# Minibinder design against an SMI1/KNR4 family protein

Target, an SMI1/KNR4 family protein: MYDPAALEALVAPPSREVPPVDWQQLEERLEFALPLDYKWLVERYGPGSFGDFFRVFQPACQRQGIDLEYQHERTSWALEYLVERGHSLPRMPSELLAFGRSDNGDVAYWITSSSDDPNNWKVAVGEARGPLWEEFDGGVVEWLTAVLSRSYRVAIFPKDFPRRHPAFHPYDL

Starting binder: MLTRRERKRRKAKKALKANKKEKKRLAKKIAEMESSGSGSEEELQKAKNEHSATVVYIMYLKDKLQ

Computed backbone of the complex, before any changes:
Amino acid sequence: MYDPAALEALVAPPSREVPPVDWQQLEERLEFALPLDYKWLVERYGPGSFGDFFRVFQPACQRQGIDLEYQHERTSWALEYLVERGHSLPRMPSELLAFGRSDNGDVAYWITSSSDDPNNWKVAVGEARGPLWEEFDGGVVEWLTAVLSRSYRVAIFPKDFPRRHPAFHPYDL
Amino acid sequence: MLTRRERKRRKAKKALKANKKEKKRLAKKIAEMESSGSGSEEELQKAKNEHSATVVYIMYLKDKLQ
Repeated sequence: MYDPAALEALVAPPSREVPPVDWQQLEERLEFALPLDYKWLVERYGPGSFGDFFRVFQPACQRQGIDLEYQHERTSWALEYLVERGHSLPRMPSELLAFGRSDNGDVAYWITSSSDDPNNWKVAVGEARGPLWEEFDGGVVEWLTAVLSRSYRVAIFPKDFPRRHPAFHPYDL
Repeated sequence: MLTRRERKRRKAKKALKANKKEKKRLAKKIAEMESSGSGSEEELQKAKNEHSATVVYIMYLKDKLQ
């Protein structure tokens, strides 16, 4: 269960309106049902960066670097490429759905094999240029709230993230 | 004076240039190890892993600069 009020208290959402999303059509193309907390997060915040460091991928986004479908295709290709070249991954690429990326290129994923119910998917973070891997027993909003409040420290992320008063910086729609 | 966005973009371009150089360096290292038979199998595999990781990171940097 996620707590919208806790996240909004940490990081004020933008005052602009976020365009509505056709979730059914997106989910048909992805062949995944998506978690309700992610849908809320997208509709409340839209495209932008949390703490000037972490970006949550967005549906139907003109910015390919944060478009959910495009980044899913790109990250799946990258993981398969690494496996083909002999890298050992903690999770198989088919178990993962990328939902965000840090400024350093670290990727955050849902572990889709962790539950048949997307609302119970756990989170993982993989290091951009190394073997570090961390798993979190909670969804994207719970993870993001814990990270931004410093109640959970991602060892992969820089020690100075998040700064004392993190903000959300929206991108132009 | 550079904005925050311009500074981040400059940093990404610098990183892209450095990683393209590293990719070339690793490719040459791998080719030398394969042709000469020098180095252990572990050292060769480590170099190959670093090369493939660099390829993926370049992809990320190019996407970031789009």

All structures and binding outcomes described here were computed, and none was measured.

1. The first mutant combined S36→T, at a helix 1 position with no stable target contact, and S52→A in helix 2. S52 had rested against target Y81 and R85 and hydrogen-bonded to H87. Carrying both changes, the binder was predicted to attach much more firmly, and it became the reference. A52 kept the Y81 and R85 contacts without the hydrogen bond, T36 made no lasting contact, and binder K64 gained a salt bridge to target D103. Alanine's preference for helices may have helped, but neither change was tested alone.

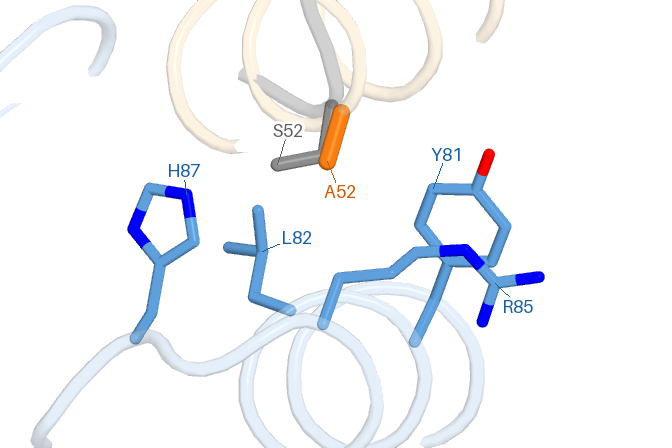
S52→A beside target Y81, L82, R85 and H87, with the old side chain gray, the new one orange and target residues blue. These views use one predicted model apiece and draw its polar contacts as dashes; only those that persist from model to model count as bonds in the text.

2. Q45→G and A52→Y were made together in helix 2. Q45 had hydrogen-bonded to the backbone of target R85, and A52 lay against Y81 and R85. The pair was expected to lower affinity sharply and was dropped. The mutant could not be placed reliably on the target. Tyrosine was probably too large for the space at 52, although glycine could also have loosened the helix.

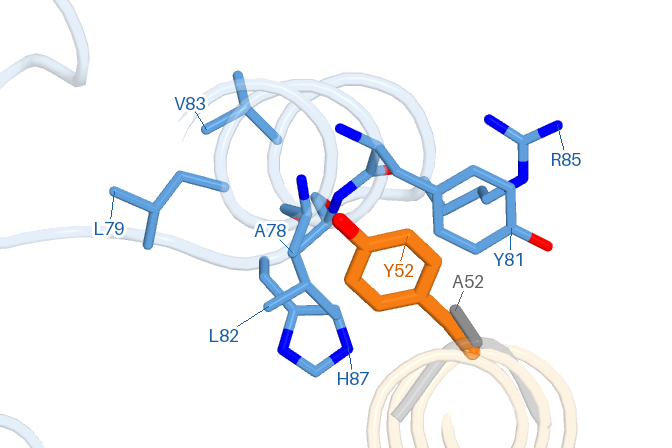
A52→Y laid onto the reference pose, with target A78, Y81, L82, R85 and H87.

3. This mutant paired E50→Q with A52→S. E50 had no persistent partner on the target, while A52 touched target Y81 and R85. Our calculations indicated that the pair disfavored complex formation, so the reference stood. S52 kept those contacts and restored the hydrogen bond to target H87, and Q50 found no partner. The contacts did not explain the decline, but the extra hydrogen bond was evidently no guarantee of improvement.

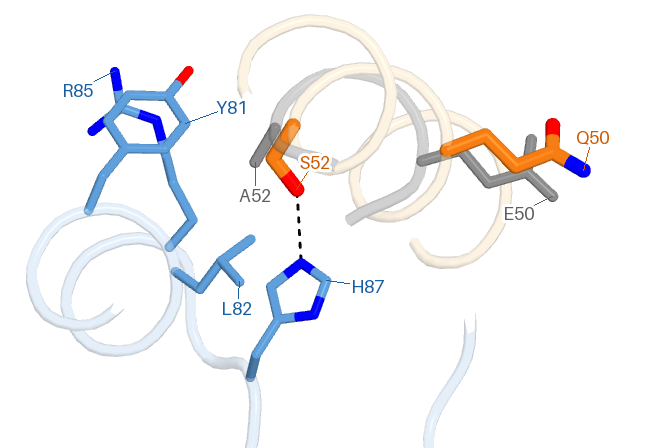
A52→S and E50→Q, with target Y81, L82, R85 and H87.

4. R4→I in helix 1 was combined with A52→V. R4 had formed a salt bridge with target D52, and binder A52 sat against target Y81 and R85. With these changes, the modelled complex appeared far less stable than the reference, and both were discarded. No dependable binding pose emerged. Isoleucine could not keep the salt bridge, and valine added nonpolar bulk at close quarters, but the cause remained unresolved.

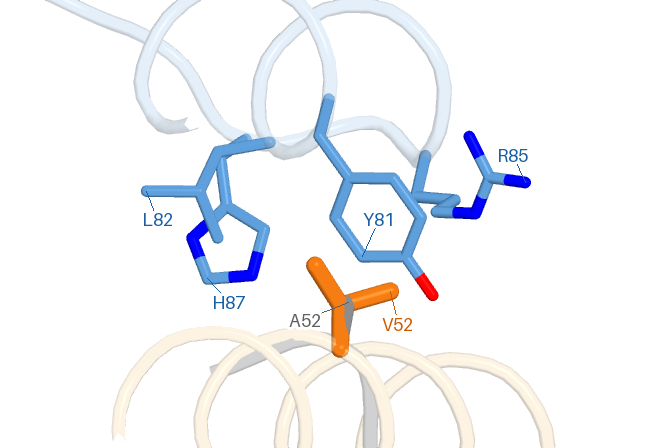
A52→V laid onto the reference pose, with target Y81, L82, R85 and H87.

5. N49→H changed a helix 2 residue that lay against target H87 and hydrogen-bonded to it through the backbone. The mutant's predicted interaction gained strength over the reference, which it replaced. H49 kept both contacts and added a further hydrogen bond to H87, while binder Q45 lost its bond to the target R85 backbone. As the only change, histidine earned the credit, possibly because its ring covered this target loop better than the smaller asparagine.

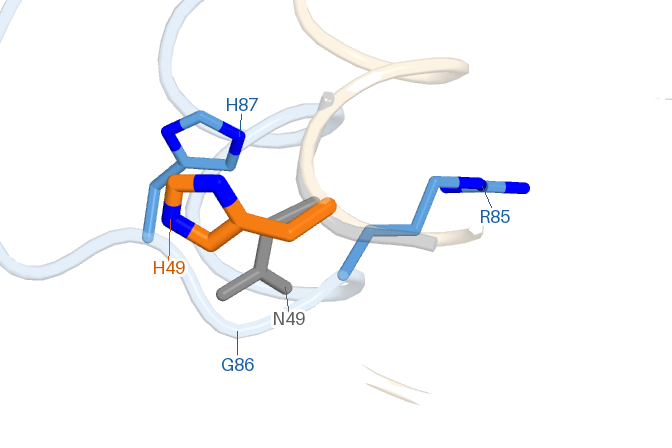
N49→H beside target R85, G86 and H87.

6. H49→L replaced the histidine that touched and hydrogen-bonded to target H87. Carrying leucine, the binder was predicted to attach about as firmly, and the reference kept H49. L49 lay against target G86 and H87 and retained the backbone hydrogen bond, but lost the other one. This suggested that covering the loop with a fairly large side chain could serve as well as the extra polar contact.

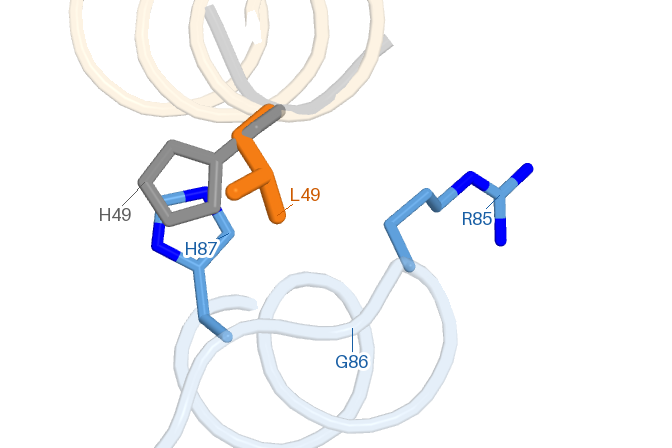
H49→L beside target R85, G86 and H87.

7. A12→T in helix 1 was paired with K64→L near the end of helix 2. A12 had no regular target contact, whereas K64 made a salt bridge with target D103 and a hydrogen bond to its backbone. The changes were expected to raise affinity, and this mutant became the reference. T12 only grazed D103. L64 settled against target R101 and D103 and made a backbone hydrogen bond to R55. Binder Y60 gained contacts with target A78 and V107, and the binder's A53 backbone bonded to target R129. Leucine plausibly suited the nonpolar stem of R101 better than a like-charged lysine, though its effect was not separated from that of T12.

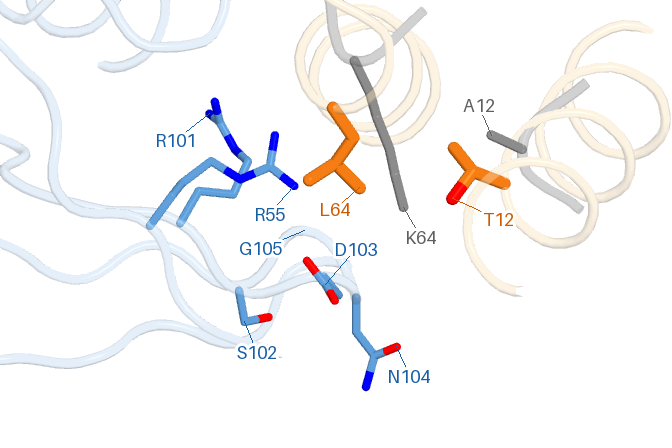
K64→L and A12→T, with target R55, R101, S102, D103, N104 and G105.

8. N19→H was combined with V56→A. N19, in helix 1, only brushed target R129, while V56, in helix 2, nestled against A78 and L82 on a target helix. Our calculations indicated that the pair strongly disfavored complex formation, and it was rejected. The prediction gave no trustworthy placement for the binder. Shortening V56 probably left a gap at a hydrophobic patch, although H19 may have contributed.

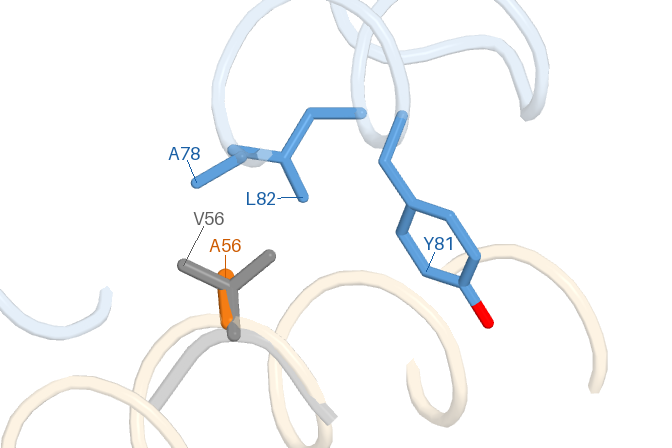
V56→A laid onto the reference pose, with target A78, Y81 and L82.

9. H49→E and A53→L both fell in helix 2. H49 had touched target G86 and H87, with hydrogen bonds to the latter, and the A53 backbone had bonded to target R129. The computed complex appeared less stable than the reference, so neither change was kept. E49 still touched the loop but lacked the backbone hydrogen bond, and L53 met target L82 and H87 instead of bonding to R129. Binder M59 and D63 also lost close contact with target A78 and Q71, respectively. The larger residue at 53 may have nudged the helix out of position, or glutamate may have suited the loop poorly.

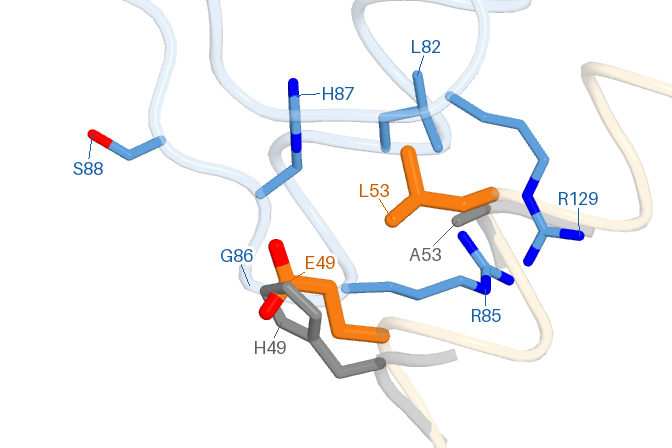
H49→E and A53→L, with target L82, R85, G86, H87 and R129.

10. R4→Y was tried with A52→S. R4 had a salt bridge to target D52 but also lay near the like-charged R163, and A52 touched target Y81 and R85. The mutant's modelled interaction roughly kept the strength of the reference, which stayed in place. Y4 lay against target D52 and hydrogen-bonded to its backbone, a bond that binder K8 lost. S52 again bonded to target H87. The salt bridge from position 4 thus seemed replaceable, and serine at 52 carried no obvious cost here.

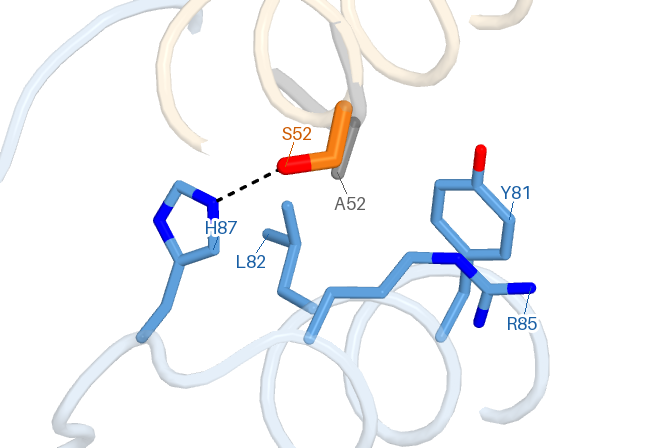
A52→S beside target Y81, L82, R85 and H87.

11. This mutant combined A53→H with Y57→E. A53 had made a backbone hydrogen bond to target R129, and Y57, one helical turn away, had lain against target A128 and R129. Carrying both, the binder was predicted to attach much less firmly, and they were abandoned. H53 pressed against target L82 and R129, while E57 hardly reached R129. Binder E50 lost the salt bridge it made to that arginine in the reference, and T54 lost its hydrogen bond to it. Removing the aromatic ring, crowding position 53, or both probably disrupted this cluster.

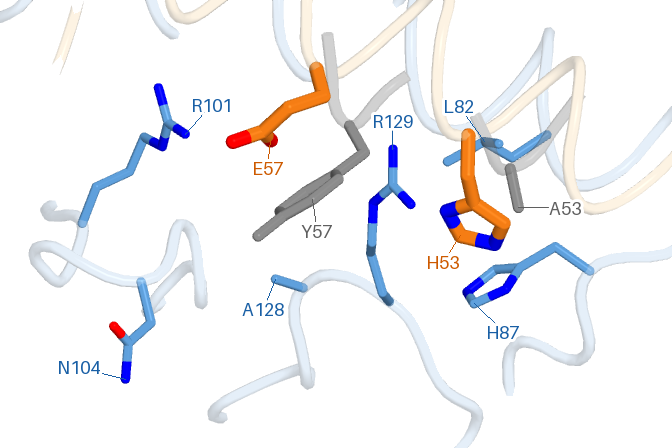
A53→H and Y57→E, with target L82, H87, R101, N104, A128 and R129.

12. T54→E was paired with Y60→V. T54 had hydrogen-bonded to target R129, and Y60 had spanned target T75, A78, R101 and V107. The pair was expected to leave affinity largely intact and was not carried forward. E54 formed a salt bridge with R129 as binder E50 lost its own, and V60 touched only target G105, which binder L64 now reached too. These contacts may have offset the loss of the ring, or Y60 may have mattered less than its broad footprint implied.

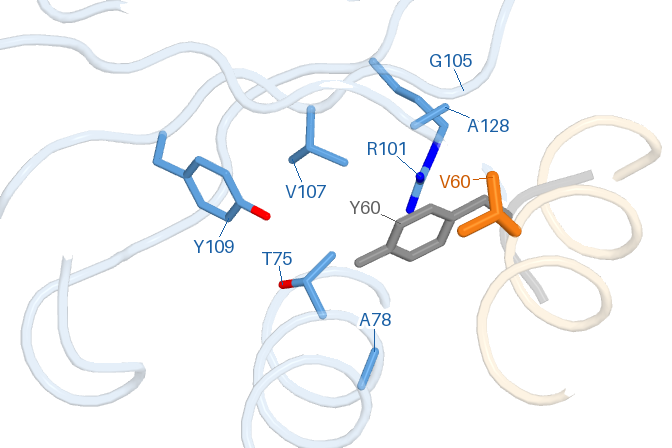
Y60→V beside target T75, A78, R101, G105, V107 and Y109.

13. T54→F, made alone, replaced the threonine that hydrogen-bonded to target R129. Our calculations indicated that it was about neutral toward complex formation, and the reference was retained. F54 lay against R129, while binder E50 and A53 lost their polar links to it. An aromatic face can pair well with arginine, which may have compensated.

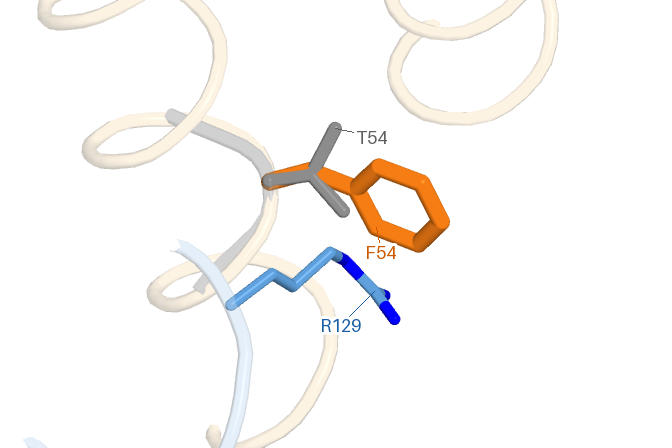
T54→F beside target R129.

14. Y57→D was combined with Q66→H. Y57 had covered target A128 and R129, and Q66, at the binder's C-terminus, had touched target G65. With these changes, the predicted complex appeared far less stable than the reference, and both were set aside. D57 formed a salt bridge with R129 but left A128, and binder E50 and A53 lost their links to R129. H66 merely skimmed target R63 and G65. Together with mutant 11, this suggested that an acid could not stand in for tyrosine's broad ring, although both mutants carried a second change.

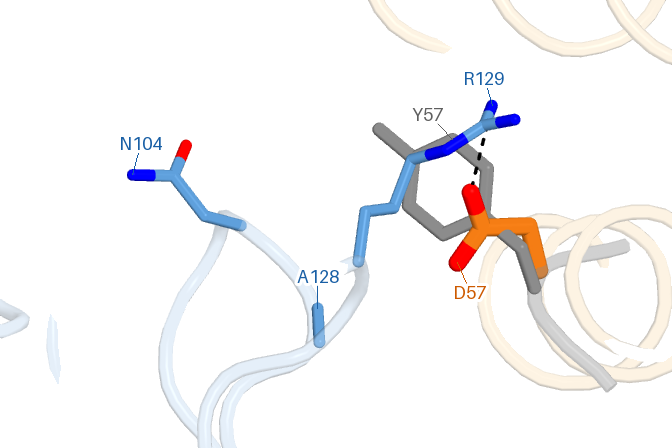
Y57→D beside target N104, A128 and R129.

15. A52→T, also made alone, altered the alanine lying against target Y81 and R85. The mutant's computed interaction held about the strength of the reference, so A52 stayed. T52 kept those contacts and also reached target L82 and H87. Since threonine and valine are similar in shape, size alone was unlikely to explain mutant 4, where valine's lack of a hydroxyl or the accompanying R4→I may have mattered.

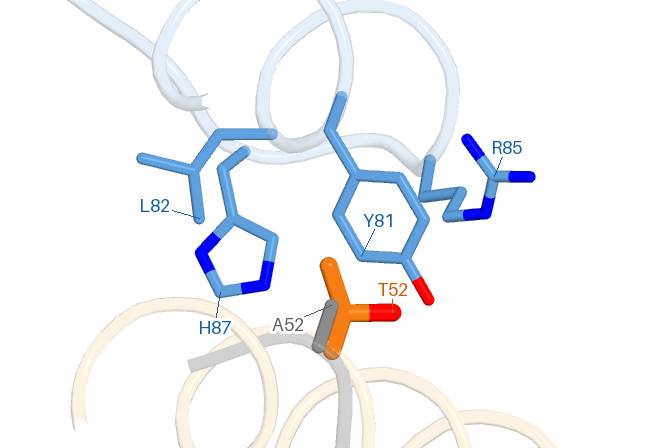
A52→T beside target Y81, L82, R85 and H87.

16. E50→S was paired with A52→S. E50 had formed a salt bridge with target R129, and A52 had rested on target Y81 and R85. Carrying the two serines, the binder was predicted to attach with about equal firmness, and the reference was unchanged. S50 made only slight contact with R129, S52 added its hydrogen bond to target H87, and binder V56 regained contact with target Y81. The E50 salt bridge appeared dispensable, at least alongside S52.

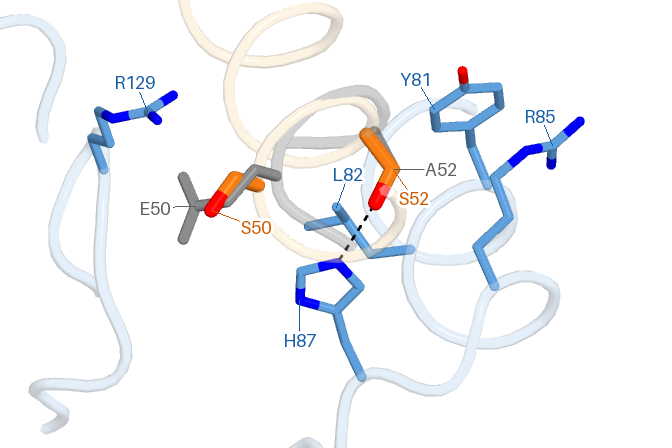
A52→S and E50→S, with target Y81, L82, R85, H87 and R129.

The best design overall was mutant 7, which carried A12→T, S36→T, N49→H, S52→A and K64→L. Its interface was modelled with confidence, and it was predicted to bind far better than the starting binder.

Final binder: MLTRRERKRRKTKKALKANKKEKKRLAKKIAEMESTGSGSEEELQKAKHEHAATVVYIMYLKDLLQ

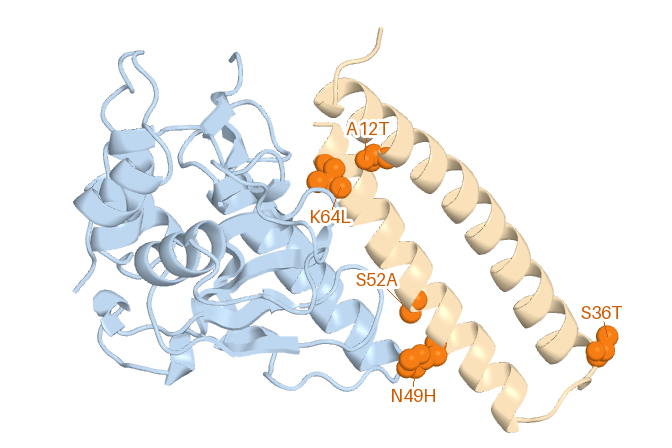
The final complex, with the target pale blue, the binder pale orange and the side chains that differ from the start as orange spheres.

The predictions favored a binder that laid helix 2 along the target helix bearing R74, A78, Y81 and L82, with the ring of binder Y57 against target A128 and R129. Binder V55, V56 and M59 supplied nonpolar contacts, and D63 paired with target R74, though of these only V56 was varied. Small residues were favored at binder 52 (alanine, with threonine and usually serine tolerated) and 53 (alanine). Histidine or leucine at 49 suited the target's G86–H87 loop, and leucine at 64 appeared to suit target R101 and D103. In helix 1, K8 and R4 supplied positive charge near target D52, although tyrosine could stand in at 4. Positions 50, 54 and 60 were more forgiving.

The predictions argued against tyrosine or valine at 52, larger residues at 53, alanine at 56 and acids at 57, with the caveat that each came alongside another change. Overall, they appeared to favor a close fit of nonpolar and aromatic surfaces over added hydrogen bonds or salt bridges.